The starting design was a 63-residue minibinder modelled against a cysteine peptidase family C39 domain-containing protein from Rhizobium. It sat on the target mainly through its second helix. All structures and outcomes described here were computed, and none was measured in an experiment.

Target: MRFTHIAQSSPTGCGAACLAMIASRTLDEAASALFGGAKPQDQRTQWSHMRRGLEKLGIECRGRPKRVSSWDSIEGVALVAVSRVGENWHWVLFDAFDGLIYDPMKRSPTLQKRSRRKLVSFLSLRIAR

Starting design: DDEYYLYYYYRQYRDFQSMAARIYARYIASGGKDDFLREDYKQAVDQANDFNYRYQKLLELQQ

Early in helix 2, the binder's Phe36 nestled among the target's Trp47, Arg51, Arg64, Pro65 and Leu123. A turn later, Asp40 hydrogen-bonded to the backbone of target Trp47 and Ser48, and to the serine's side chain. Binder Asp34 formed a salt bridge with target Arg51, as did binder Glu39 and Asp46 with target Arg67. The binder's Phe16, Gln43, Gln47 and Phe51 met a target loop spanning Val85 to Trp89.

## Mutant 1: Gln43→Met

The helix 2 edit Gln43→Met gave a large predicted gain over the start. Glutamine had rested against target Trp89 and Val120 and hydrogen-bonded to Ser121. Methionine gave up that bond but added packing against target Trp47 and Ala81, suggesting that this largely hydrophobic pocket preferred a flexible, nonpolar side chain. This mutant became the current lead.

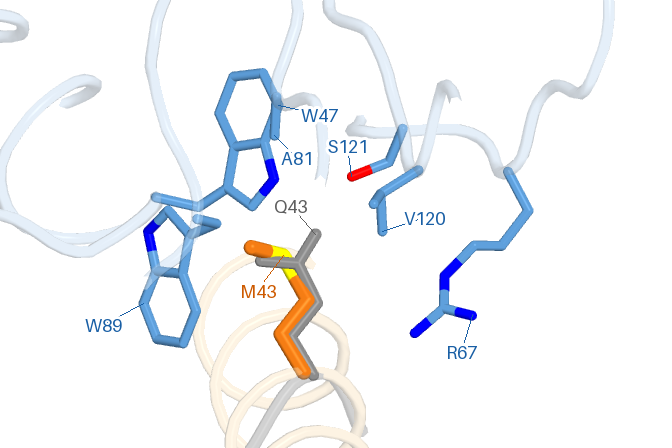
Gln43→Met with target Trp47, Ala81, Trp89, Val120 and Ser121; close-ups show the old side chain in gray, the new in orange and target residues in blue. Each close-up shows one of several predicted models, with close polar atoms joined by dashes; a bond that most other predictions lack is treated as absent in the text.

## Mutant 2: Phe36→Met, Phe51→Arg

Together, Phe36→Met and Phe51→Arg were predicted to be harmful relative to the current lead. Met36 kept most of the ring's neighbours, exchanging target Arg64 for Ser48. Farther along helix 2, Arg51 hydrogen-bonded to the backbone of target Glu87, while binder Gln47 lost its own bond there. Either edit could have been responsible, and neither was kept.

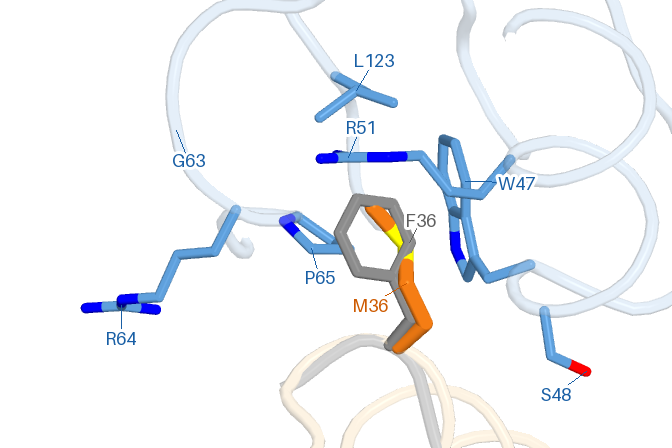
Phe36→Met among target Trp47, Ser48, Arg51, Arg64, Pro65 and Leu123.

## Mutant 3: Asp40→Val

Asp40→Val brought a large predicted loss, and the binder could no longer be placed with confidence. Aspartate had sat at the start of a target helix, where the exposed backbone NH groups of Trp47 and Ser48 suited a carboxylate. Valine's side chain cannot accept hydrogen bonds, which probably explained the loss.

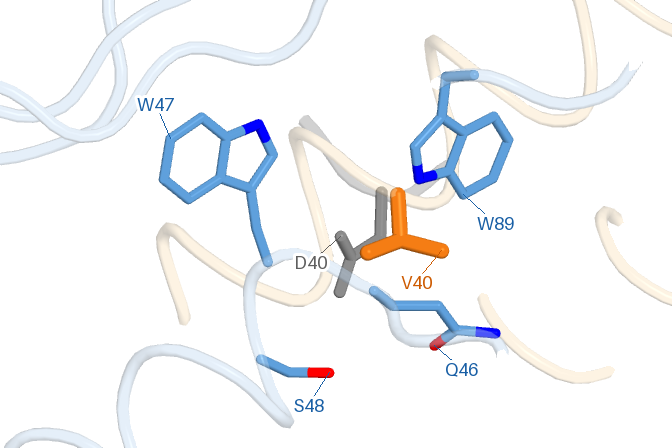
Asp40→Val laid onto the current lead's pose, beside target Gln46, Trp47 and Ser48.

## Mutant 4: Phe36→Gln

Phe36→Gln was predicted to be very harmful. No reliable pose emerged, so glutamine's contacts were unknown. A polar amide was presumably a poor substitute for a ring lying against target Trp47, Pro65 and Leu123.

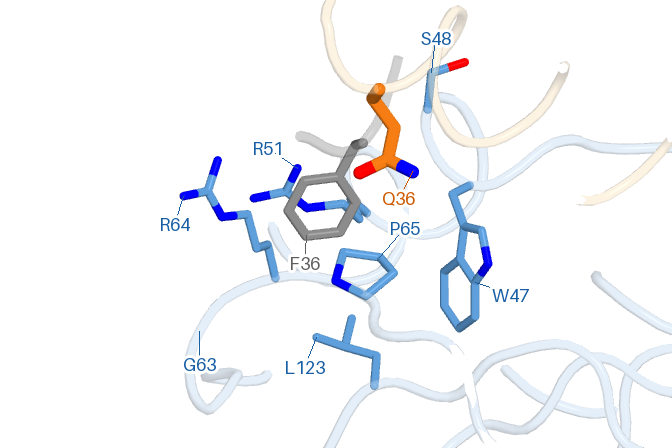
Phe36→Gln with target Trp47, Arg51, Arg64, Pro65 and Leu123.

## Mutant 5: Met19→Leu, Asp46→Leu

A large predicted loss followed Met19→Leu in helix 1 and Asp46→Leu in helix 2. Position 19 only grazed the target with either side chain. Leu46 gave up the salt bridge to target Arg67 and merely brushed Val120, while binder Phe16, Ile23 and Glu39 each lost some packing. The missing charge pair was a plausible cause, though the edits were not separated.

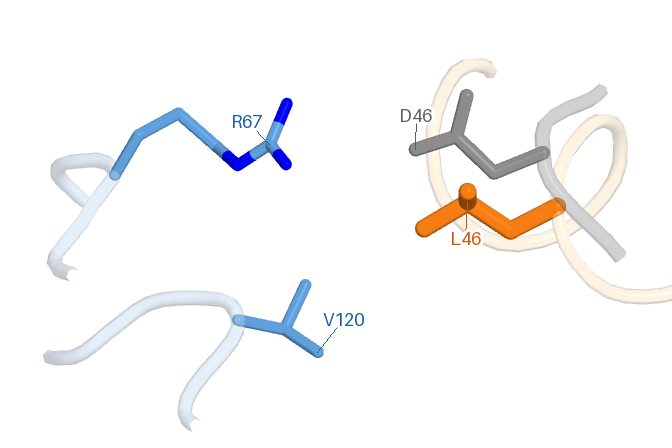
Asp46→Leu near target Arg67 and Val120.

## Mutant 6: Asp40→Asn

Asp40→Asn was predicted to do great harm, leaving the binder's placement uncertain. Asparagine is close to aspartate in size, but is neutral and replaces an accepting oxygen with a donor group. The site at target Trp47 and Ser48 therefore seemed to need the carboxylate itself.

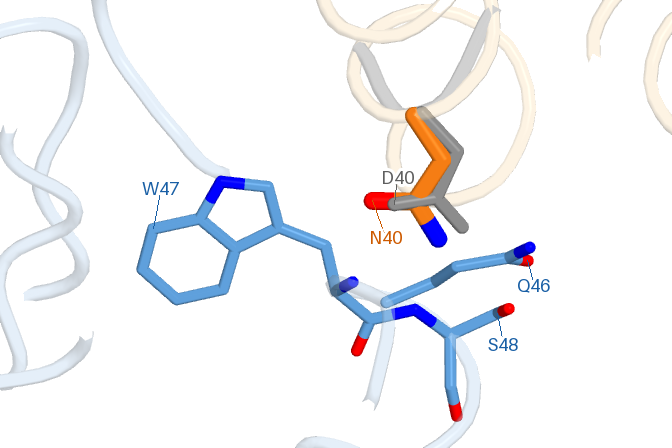
Asp40→Asn overlaid on the current lead's pose, with target Gln46, Trp47 and Ser48.

## Mutant 7: Asp40→Asn, Ala44→Gly

Pairing Asp40→Asn with Ala44→Gly produced a large predicted loss and no dependable complex. Ala44, in helix 2, had only lightly touched target Trp89. Glycine can destabilize a helix, but Asn40 alone had already cost the pose, so any added effect was hidden.

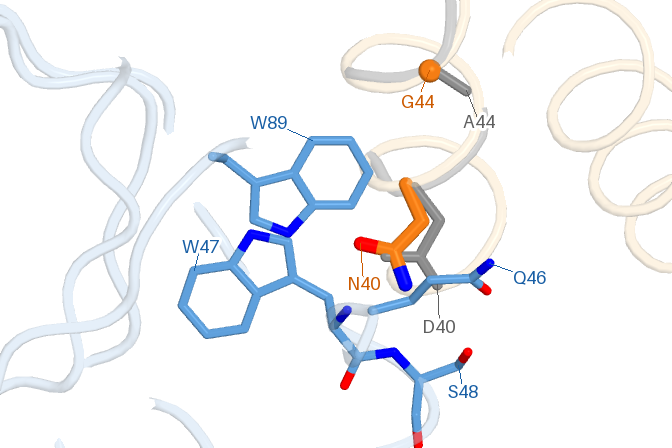
Asp40→Asn and Ala44→Gly laid onto the current lead's pose, near target Trp47, Ser48 and Trp89.

## Mutant 8: Phe36→Asp, Arg54→Trp

The combination of Phe36→Asp and Arg54→Trp was predicted to be severely harmful, and its pose was unresolved. Arg54, late in helix 2, had leaned on target Val85 and Gly86. Losing the ring at binder position 36 may have sufficed, as with glutamine, so tryptophan's effect could not be judged.

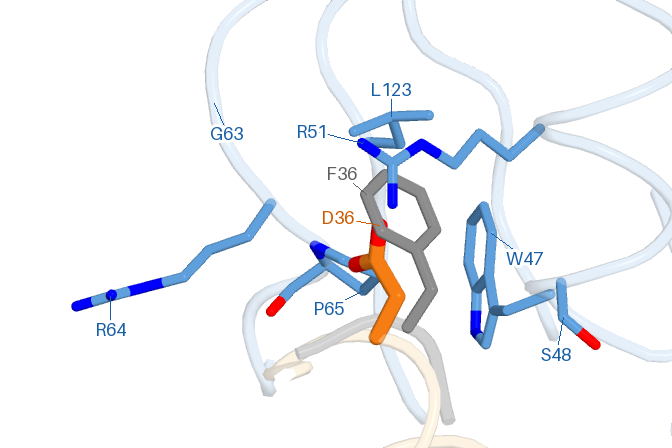
Phe36→Asp superimposed on the current lead's pose, among target Trp47, Arg51, Pro65 and Leu123.

## Mutant 9: Asp40→Glu, Ala44→Ser

With Asp40→Glu and Ala44→Ser, the predicted loss was large, and no trustworthy arrangement remained. Glutamate kept the charge but added a methylene, perhaps pushing the carboxylate out of register with target Trp47 and Ser48. A polar serine near target Trp89 may also have contributed.

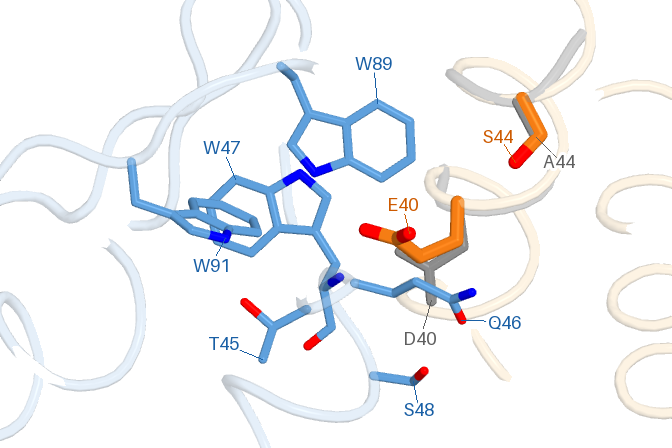
Asp40→Glu and Ala44→Ser overlaid on the current lead's pose, with target Trp47, Ser48, Trp89 and Trp91.

## Mutant 10: Asp46→Trp

Asp46→Trp caused a large predicted loss. Tryptophan packed against target Val120, but the salt bridges from both binder Asp46 and Glu39 to target Arg67 disappeared. As the leucine mutant had hinted, nonpolar contact here apparently could not replace pairing with that arginine.

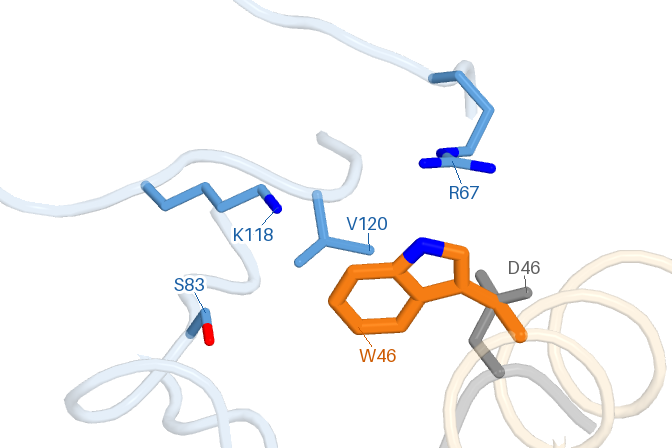
Asp46→Trp beside target Arg67, Ser83, Lys118 and Val120.

## Mutant 11: Phe16→Asn, Phe51→Lys

Phe16→Asn in helix 1, combined with Phe51→Lys, was predicted to be highly harmful. Phe16 had lain against target Asn88 and Trp89, and Phe51 against target Gly86 and Glu87. The mutant had no convincing pose, possibly because that loop lost its aromatic cover, though each edit's share was unknown.

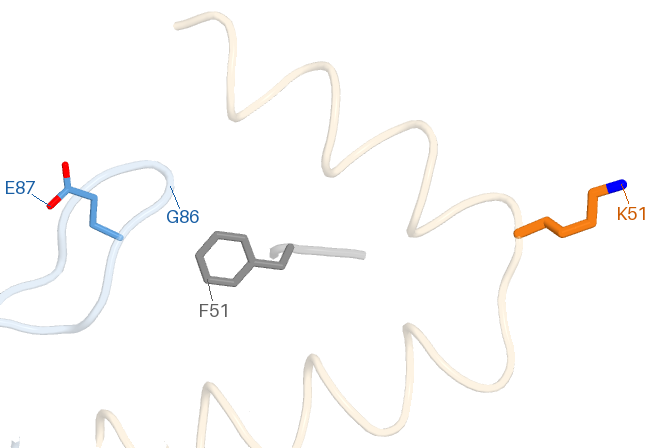
Phe51→Lys laid onto the current lead's pose, next to target Gly86 and Glu87.

## Mutant 12: Tyr8→Phe

The helix 1 edit Tyr8→Phe was predicted to be harmless, with essentially no change. Either ring only skimmed target Gly86, so the hydroxyl seemed to matter little at the interface. The current lead kept Tyr8.

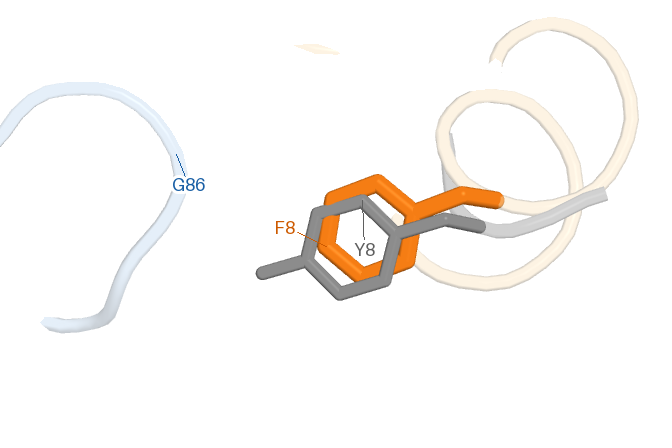
Tyr8→Phe near target Gly86.

## Mutant 13: Phe16→Tyr, Arg54→Leu

Phe16→Tyr and Arg54→Leu together yielded a predicted gain. Tyr16 preserved the packing against target Asn88 and Trp89 and added a hydrogen bond to Asn88. Leu54 offered target Val85 a nonpolar partner but let go of Gly86. Elsewhere, binder Met19 settled against target Trp89, binder Arg26 hydrogen-bonded to target Gln46, and binder Met43 lost contact with target Ala81. Neither edit could be credited alone, and both joined Met43 in the current lead.

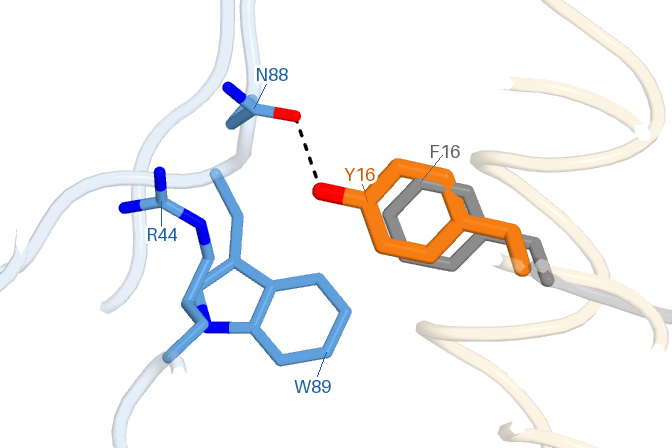
Phe16→Tyr with target Arg44, Asn88 and Trp89.

## Mutant 14: Arg26→Lys, Met43→Asn

Against the updated lead, Arg26→Lys with Met43→Asn showed a large predicted loss. Lys26, in helix 1, lost the bond to target Gln46 and found no stable partner. Asn43 hydrogen-bonded to target Arg67 and still touched Trp89, but gave up Trp47, Trp91 and Val120. This fitted the earlier preference for methionine over glutamine, although the lysine may have shared the blame.

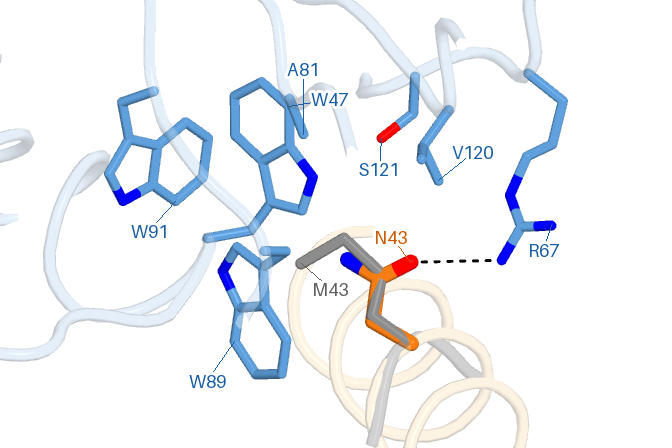
Met43→Asn among target Trp47, Arg67, Trp89, Trp91 and Val120.

## Mutant 15: Tyr16→Asp, Asp34→Gly

Tyr16→Asp and Asp34→Gly were predicted to be very harmful as a pair, and the binder's position became unclear. One edit removed the ring lying against target Asn88 and Trp89. The other, in the binder's loop, removed the acid paired with target Arg51. Either loss could have mattered.

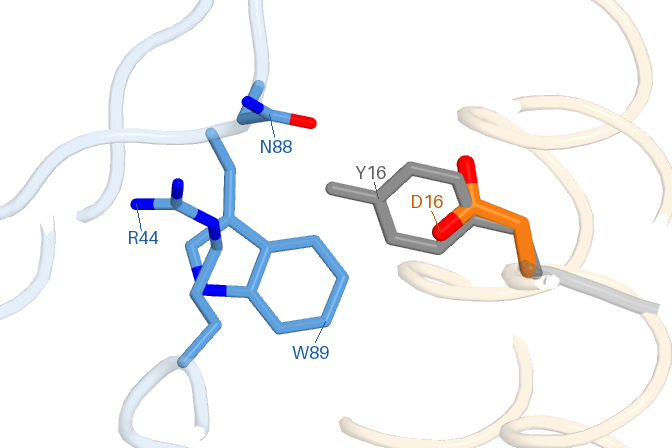
Tyr16→Asp superimposed on the current lead's pose, beside target Arg44, Asn88 and Trp89.

## Mutant 16: Phe36→Arg, Leu37→Ile

The adjacent edits Phe36→Arg and Leu37→Ile led to a large predicted loss. Arg36 left the hydrophobic contacts behind and formed a salt bridge with target Glu55, close to the like charge of target Arg51. The binder shifted, gaining contacts with target Ser83 and Gly86 but losing hydrogen bonds to Asn88 and Gln46. Position 37 hardly reached target Ser48 before or after, making the arginine the likelier cause.

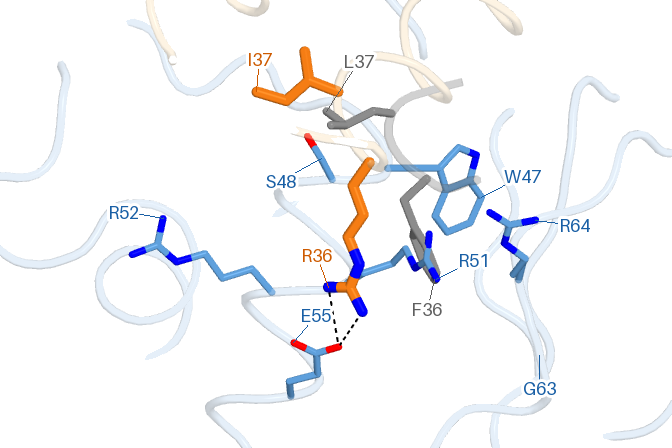
Phe36→Arg and Leu37→Ile with target Trp47, Ser48, Arg51 and Glu55.

## The final design

The best design was mutant 13, carrying Gln43→Met, Phe16→Tyr and Arg54→Leu. It showed a large predicted gain over the start, and its interface was modelled with confidence.

Final design: DDEYYLYYYYRQYRDYQSMAARIYARYIASGGKDDFLREDYKMAVDQANDFNYLYQKLLELQQ

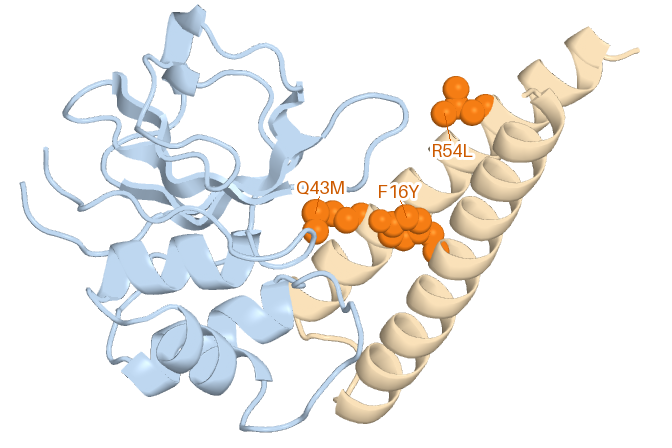
The final complex, with the target in pale blue, the binder in pale orange and side chains that differ from the start as orange spheres.

## What this target wanted

The predictions favored an interface carried by helix 2. At binder position 36 they preferred phenylalanine against target Trp47, Pro65 and Leu123, and at 40 an aspartate capping the target helix at Trp47 and Ser48. Position 43 did best with nonpolar methionine among the target's tryptophans, and 46 with an acid facing target Arg67. Less certainly, since the evidence came from paired edits, they favored aromatic rings at 16 and 51 and leucine at 54 along the target's Val85 to Trp89 loop.

They disfavored polar or charged replacements at binder position 36, amides at 43, hydrophobic residues at 46, and every substitute tried at 40, even aspartate's close relatives.